The starting design is a 68-residue minibinder that lays its second and third helices against a TIGR04076 family protein. Every structure and binding verdict here comes from computation, not experiment.

Target sequence: MSGAGSAEGAGRHGGDVTELADLRIVVDRIEGRSVCGMSPGDWCEVTHSSRLRIPDGGHFCLYALAAALPLIPAKQRALDPGDWLAQDAEVACPDPEERLVMRIERTGTRRLPTEDLT

Starting design: SNEYLTLDEAIKVAVEYMKENGMDSEKAEEMARWMLEPFFENNKIKRIPRRYALHFADVAILAEEKFQ

In silico complex, binder last:
């Protein structure tokens, strides 16, 4: 039985880091009349806390993104498995004619200097 | 700390906010229910922070043309 590993305070000698989830916001389904030119499977992603990326040549509806926005900071953080935010969350875009629903997926994690997240 | 709302409370808050900002009452009800009912059901939640309801209402307002 070996009970001793080196004790060390994470980040005390090299600056603190925070681990954040990368997120992908994916169009899950469109059950009405599409007006913003997206299709199921289209996506944007959020990495590095706040960097939004869309595939080259693609687009993502501004209002769909805006609808998903309030869940992004919470879903980037470490979450208890029982928290509903730990699961893929679904968000509807605001246009009831389009009936577009997105899913927000946690796609991986990334270590970032804590000072960059203020 | 944060006020949390049931589905019915969230719809009421969102609709009131949209109407105060010029949205037609029937349209406000339609948009609020579309955004909030699936949100609660698909995510299997009973309450949300008030700020989520207001945010969804704000997004709906911005998506609609209200100066026609």
């Amino acid at each position: 039985m070996s009970g001793a590993g080196s004790a060390e305070g994470a980040g005390r000698h090299g600056g603190d880091v925070t681990e954040l989830a990368d997120l992908r916001i994916v169009v899950d389904r469109i059950e009405g009349r599409s007006v913003c030119g997206m299709s199921p499977g289209d996506w944007c992603e959020v990495t590095h806390s706040s960097r939004l990326r869309i595939p080259d040549g693609g687009h993502f509806c501004l209002y769909a993104l805006a609808a998903a926005l309030p869940l992004i900071p919470a879903k980037q953080r470490a979450l208890d498995p029982g928290d509903w935010l730990a699961q893929d969350a679904e968000v509807a875009c605001p246009d009831p004619e389009e009936r577009l629903v997105m899913r927000i997926e946690r796609t991986g994690t990334r270590r970032l200097p804590t000072e960059d997240l203020t | 700390s944060n006020e949390y709302l049931t589905l019915d409370e969230a719809i009421k808050v969102a609709v009131e906010y949209m109407k105060e900002n010029g949205m037609d009452s029937e349209k406000a009800e339609e948009m609020a229910r579309w955004m909030l009912e699936p949100f609660f059901e698909n995510n299997k939640i009973k309450r949300i922070p008030r700020r989520y309801a207001l945010h969804f209402a704000d997004v709906a307002i911005l998506a609609e043309e209200k100066f026609q």

On binder helix 2, E30, M31, W34 and M35 gather around the target loop carrying P94 and P96. Farther along, binder F39, N42, N43 and the loop residue I45 cover target L71, W84 and the strand around E90. Binder helix 3 sets Y52, H55, V59 and A63 along the target's helical surface from Y63 to P70.

Each design is compared with the incumbent, the best design so far. Mutations always refer to the binder.

## Design 1: M35E and F39I

M35 rests on target P94, while F39 sits against target L71, W84 and V91. With M35E and F39I, the binder is predicted to grip the target worse. It cannot be placed reliably, so the new contacts are unknown. Either a charge beside proline or the loss of an aromatic ring could be responsible.

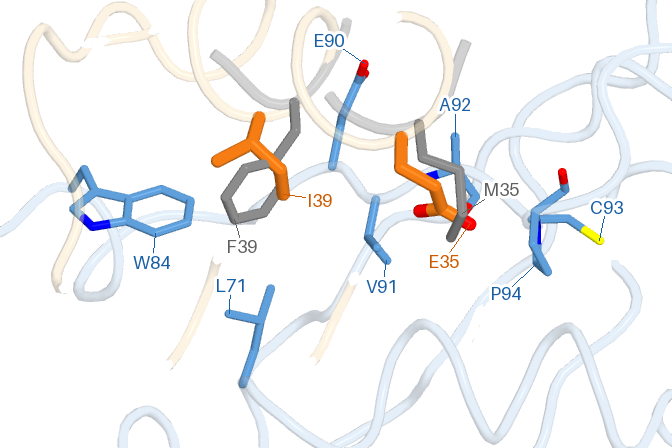
M35E and F39I near target L71, W84, V91 and P94, with old side chains gray, new ones orange and target residues blue. Throughout, dashed lines are the polar contacts of just the one model drawn; some don't hold up in repeat predictions, and the text doesn't count them.

## Design 2: N43H

N43 touches target W84 and A89 and hydrogen-bonds to the backbone of E90. When you put N43H into the binder, predicted affinity falls. The binding geometry is uncertain, but the bulkier ring may be unable to reproduce the amide's hydrogen bond.

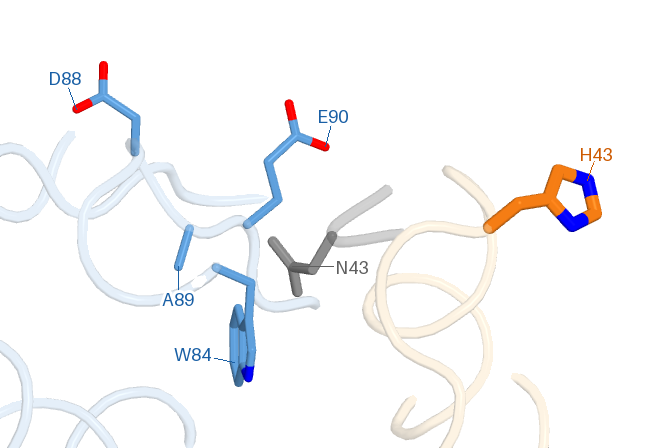
N43H, overlaid on the earlier design's pose, near target W84, A89 and E90.

## Design 3: P38V

P38, in helix 2, makes no consistent contact with the target. Computationally, the binder carrying P38V binds far more favorably than the incumbent, and replaces it.

V38 reaches target A92 and V101. Elsewhere, binder Y52 takes over from N43 in touching target W84, and binder H55 loses its hydrogen bond to target A66. Valine probably fills a small nonpolar gap, and removing proline may also steady the helix.

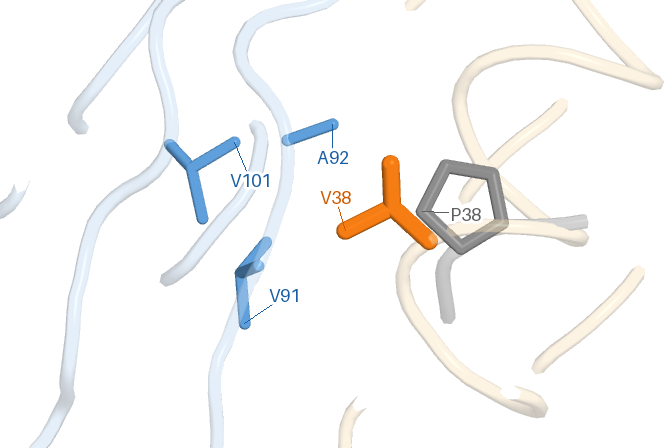
P38V beside target V91, A92 and V101.

## Design 4: W34V

W34 spans target A92, P96, R99 and V101 and hydrogen-bonds to the backbone of C93. The W34V variant shows much poorer predicted binding. Valine keeps only the contact with target P96, apparently too short to cover the rest, and its side chain cannot donate a hydrogen bond.

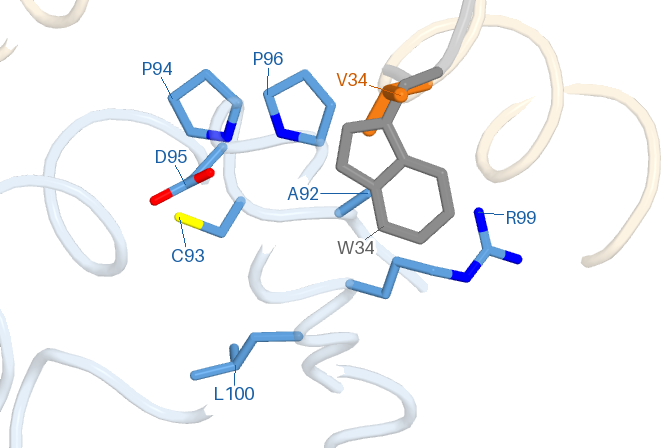
W34V near target A92, C93, P96 and R99.

## Design 5: W34F

This mutation puts a smaller aromatic ring where tryptophan lies between target A92 and R99. Against the target, the W34F form is predicted to perform far worse than the incumbent. Phenylalanine retains target A92 and R99 but loses P96, V101 and the bond to C93. Aromatic character alone seems insufficient.

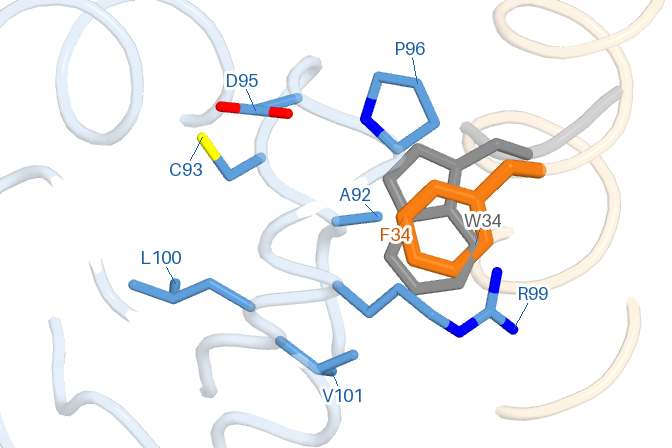
W34F among target A92, C93, P96, R99 and V101.

## Design 6: V38F

V38 nestles against target A92 and V101. In the model, V38F seems to hurt binding badly. The ring keeps both contacts and adds target E90 and V91, but binder W34 loses target V101 and binder N42 no longer lies against target E90. The extra bulk probably crowds its neighbors, so one residue's gain can cost the interface as a whole.

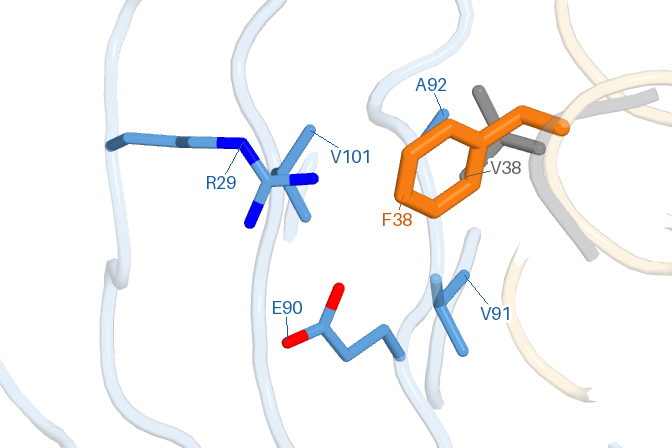
V38F against target E90, V91, A92 and V101.

## Design 7: F39Y

F39, on helix 2, occupies the nonpolar patch of target L71, W84 and V91. With F39Y, the binder is expected to grip less well. Tyrosine touches the same residues, so the contacts do not explain the drop. One possibility is that its hydroxyl gives up water without finding a new partner.

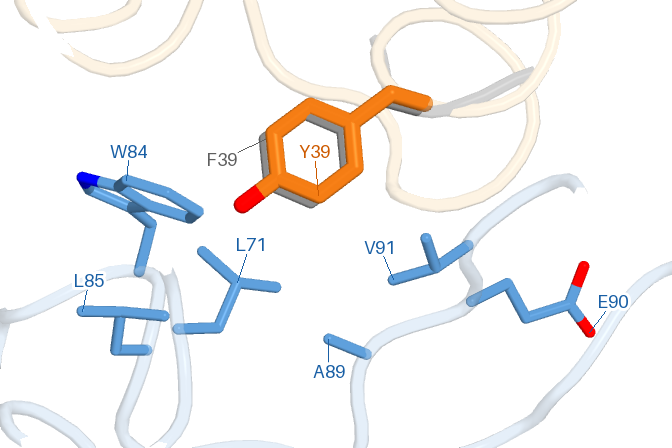
F39Y beside target L71, W84 and V91.

## Design 8: W34A

Here a methyl group replaces the side chain that bridges target A92, P96, R99 and V101 and bonds to C93. When you put W34A into the binder, computed affinity falls sharply. Alanine reaches only target P96. Binder M35 picks up target A67, which appears to be little compensation for the missing indole.

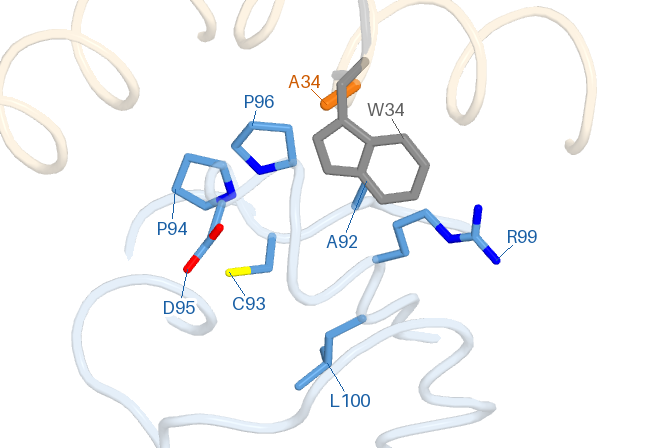
W34A near target A92, C93, P96 and R99.

## Design 9: F39Y and V59M

F39 meets target L71, W84 and V91, and V59, on helix 3, meets target A66, A67 and P94. Computationally, the binder carrying both mutations binds far less favorably than the incumbent. Y39 keeps the same partners, while M59 loses target A67. Since F39Y alone costs less, methionine probably adds a penalty, at least in this pairing.

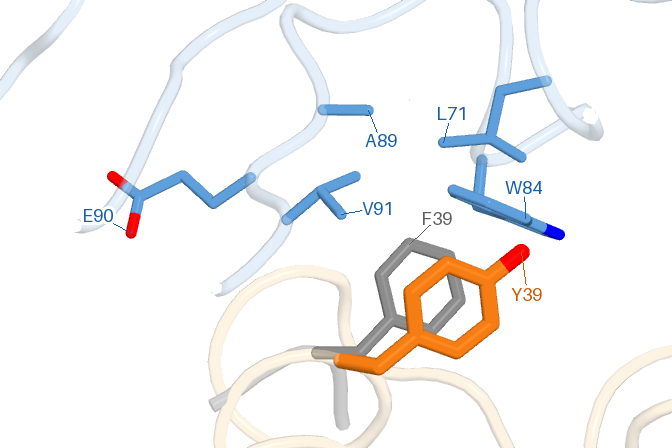
F39Y in the double mutant, with target L71, W84 and V91.

## Design 10: F56Q

F56, on helix 3, only grazes target A67 and V91. The F56Q variant shows better predicted binding and becomes the incumbent, carrying P38V with it.

Q56 hydrogen-bonds to the backbone of target A67, and binder H55 regains its bond to the backbone of target A66. Contact with target W84 passes back from binder Y52 to N43. An amide that engages the backbone likely offers more here than a loosely seated ring.

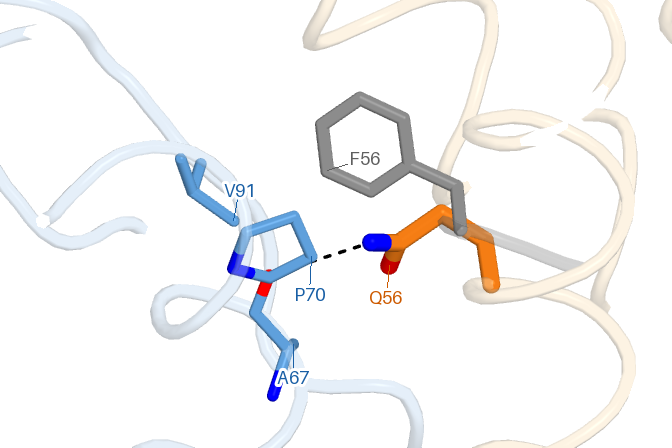
F56Q near target A67, P70 and V91.

## Design 11: Q56M

Q56 holds the backbone of target A67 through its amide. The Q56M form performs worse than the incumbent in the model. Methionine loses that bond and merely brushes target A67 and V91, as phenylalanine does, while contacts around target W84 and E90 reshuffle. Because methionine and glutamine are similar in size, the comparison points to hydrogen bonding as glutamine's advantage.

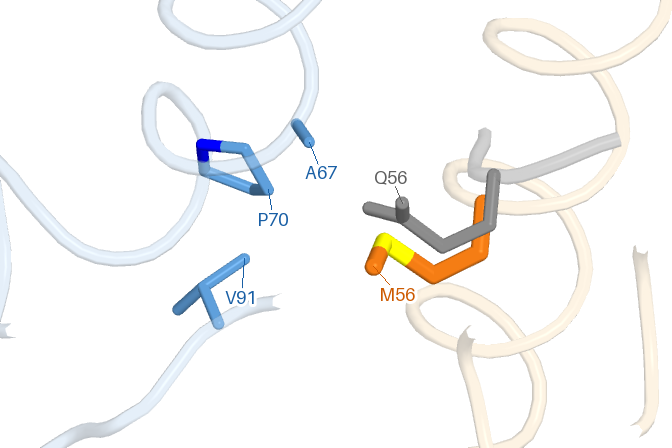
Q56M beside target A67, P70 and V91.

## Design 12: W34Y

W34 offers a ring to target A92, P96, R99 and V101 and a hydrogen-bond donor to C93; tyrosine also has a ring and a donor. By prediction, W34Y seems to hurt binding greatly. Y34 keeps target A92, P96 and R99 but loses V101 and the backbone bond. Its hydroxyl presumably cannot sit where the indole NH does.

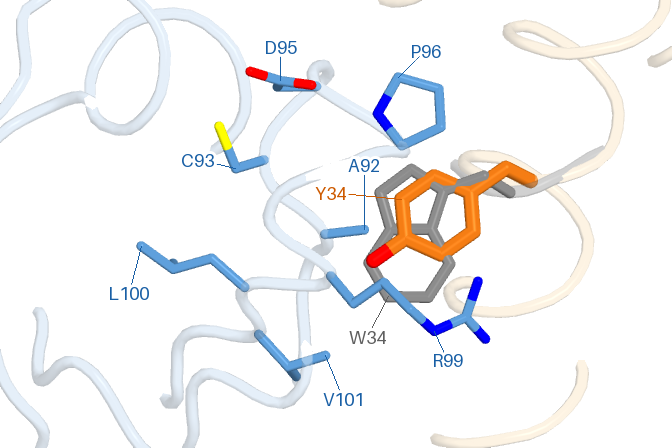
W34Y among target A92, C93, P96, R99 and V101.

## Design 13: V59W

V59 fits among target A66, A67 and P94. With V59W, the binder's modelled grip weakens. Tryptophan keeps target A66 and reaches Y63 but gives up A67 and P94. Like methionine, it may be too large to settle where valine sits.

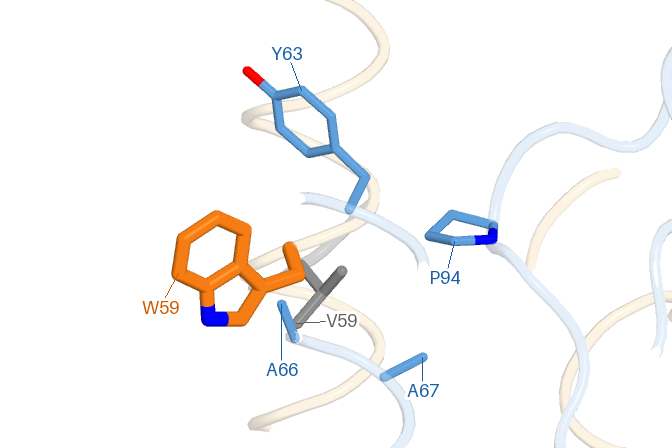
V59W near target Y63, A66, A67 and P94.

## Design 14: W34K and A63L

W34 lies across the target surface around C93 and R99, while A63, on helix 3, touches target Y63 and P94. When you introduce W34K and A63L together, predicted affinity drops steeply. No dependable binding arrangement emerges. Losing tryptophan could suffice, given the other substitutions at 34, but neither mutation is tested alone.

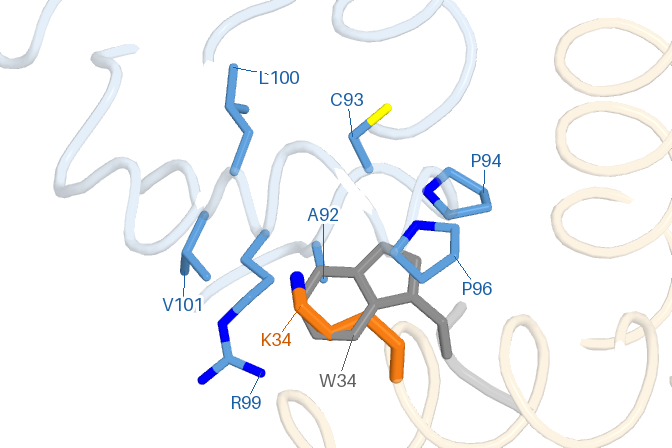
W34K near target A92, C93, P96 and R99.

## Design 15: M35R

M35, on helix 2, leans on target P94. Computationally, the binder carrying M35R compares very unfavorably with the incumbent. Arginine keeps target P94, adds A92 and hydrogen-bonds to the backbone of C93. Meanwhile, binder W34 loses its own bond to that backbone, and binder M31 loses target P94. Arginine seems to compete with its neighbors, and may also bury a charge.

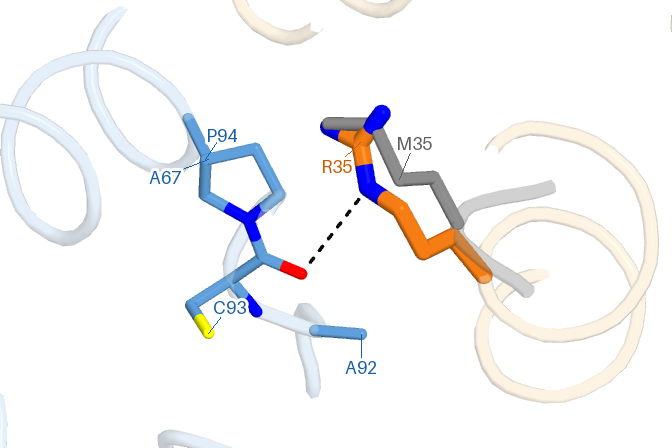
M35R beside target A92, C93 and P94.

## Design 16: N42S

N42, late in helix 2, touches and hydrogen-bonds to target E90. The N42S variant shows essentially unchanged predicted binding, and the incumbent keeps N42. Serine preserves both interactions, suggesting that a smaller polar side chain can do the same job.

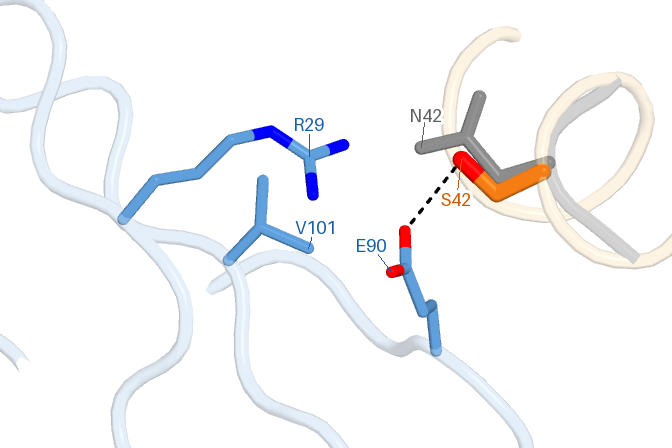
N42S near target R29, E90 and V101.

## Design 17: K27R and I45P

K27, on helix 2, just skims target P96, and I45, in a loop, rests against target W84. The form with K27R and I45P is predicted to perform better than the incumbent, and both mutations are kept.

R27 lies against target P96 and forms a salt bridge with E97, while P45 maintains contact with target W84. Binder N43 adds packing against target E90, though binder F39 loses target V91 and binder E30 comes near the like-charged target E97. The salt bridge may help, and proline may stiffen the loop, but their contributions cannot be separated.

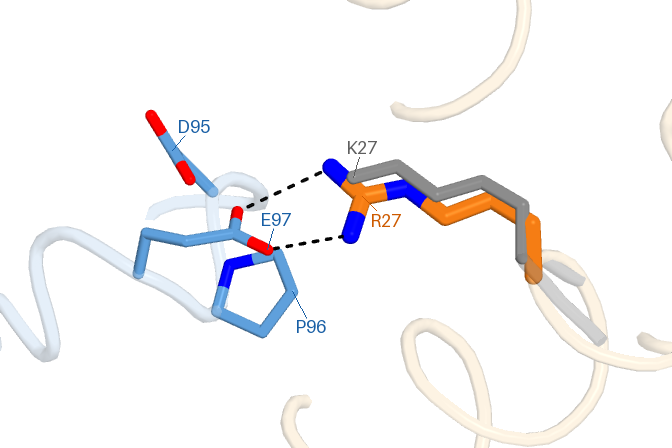
K27R beside target D95, P96 and E97.

## What this target wants

The best design overall carries K27R, P38V, I45P and F56Q. It is predicted to bind far better than the starting design, with a confidently modelled interface.

Final design: SNEYLTLDEAIKVAVEYMKENGMDSERAEEMARWMLEVFFENNKPKRIPRRYALHQADVAILAEEKFQ

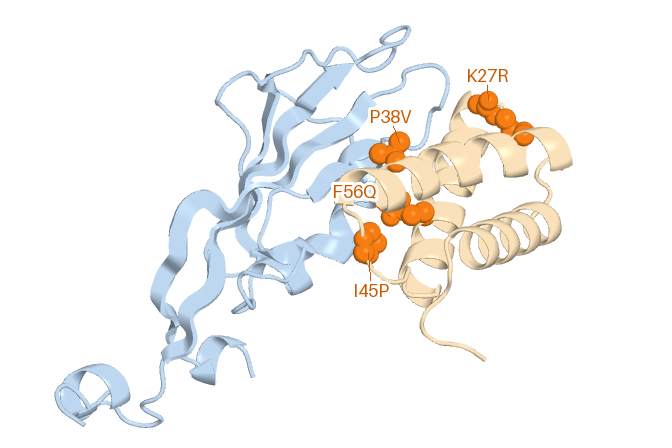
The final complex, with the target pale blue, the binder pale orange and the mutated side chains as orange spheres.

On binder helix 2, the predictions most clearly favor tryptophan at 34, which combines broad packing with a hydrogen bond to the backbone of target C93. Around it, they prefer methionine at 35 against target P94, compact valine at 38 against target A92 and V101, and phenylalanine at 39 against target L71 and W84. On helix 3, valine at 59 suits the space by target A66 and A67.

Polar side chains are favored where they find partners: glutamine at 56 for the backbone of target A67, asparagine at 43 for that of target E90, and asparagine or serine at 42, also for E90. Arginine at 27 and proline at 45 are supported only as a pair.

The predictions argue against replacing binder W34, adding bulk at 38 or 59, or introducing charge at 35, a hydroxyl at 39, histidine at 43 or a nonpolar side chain at 56.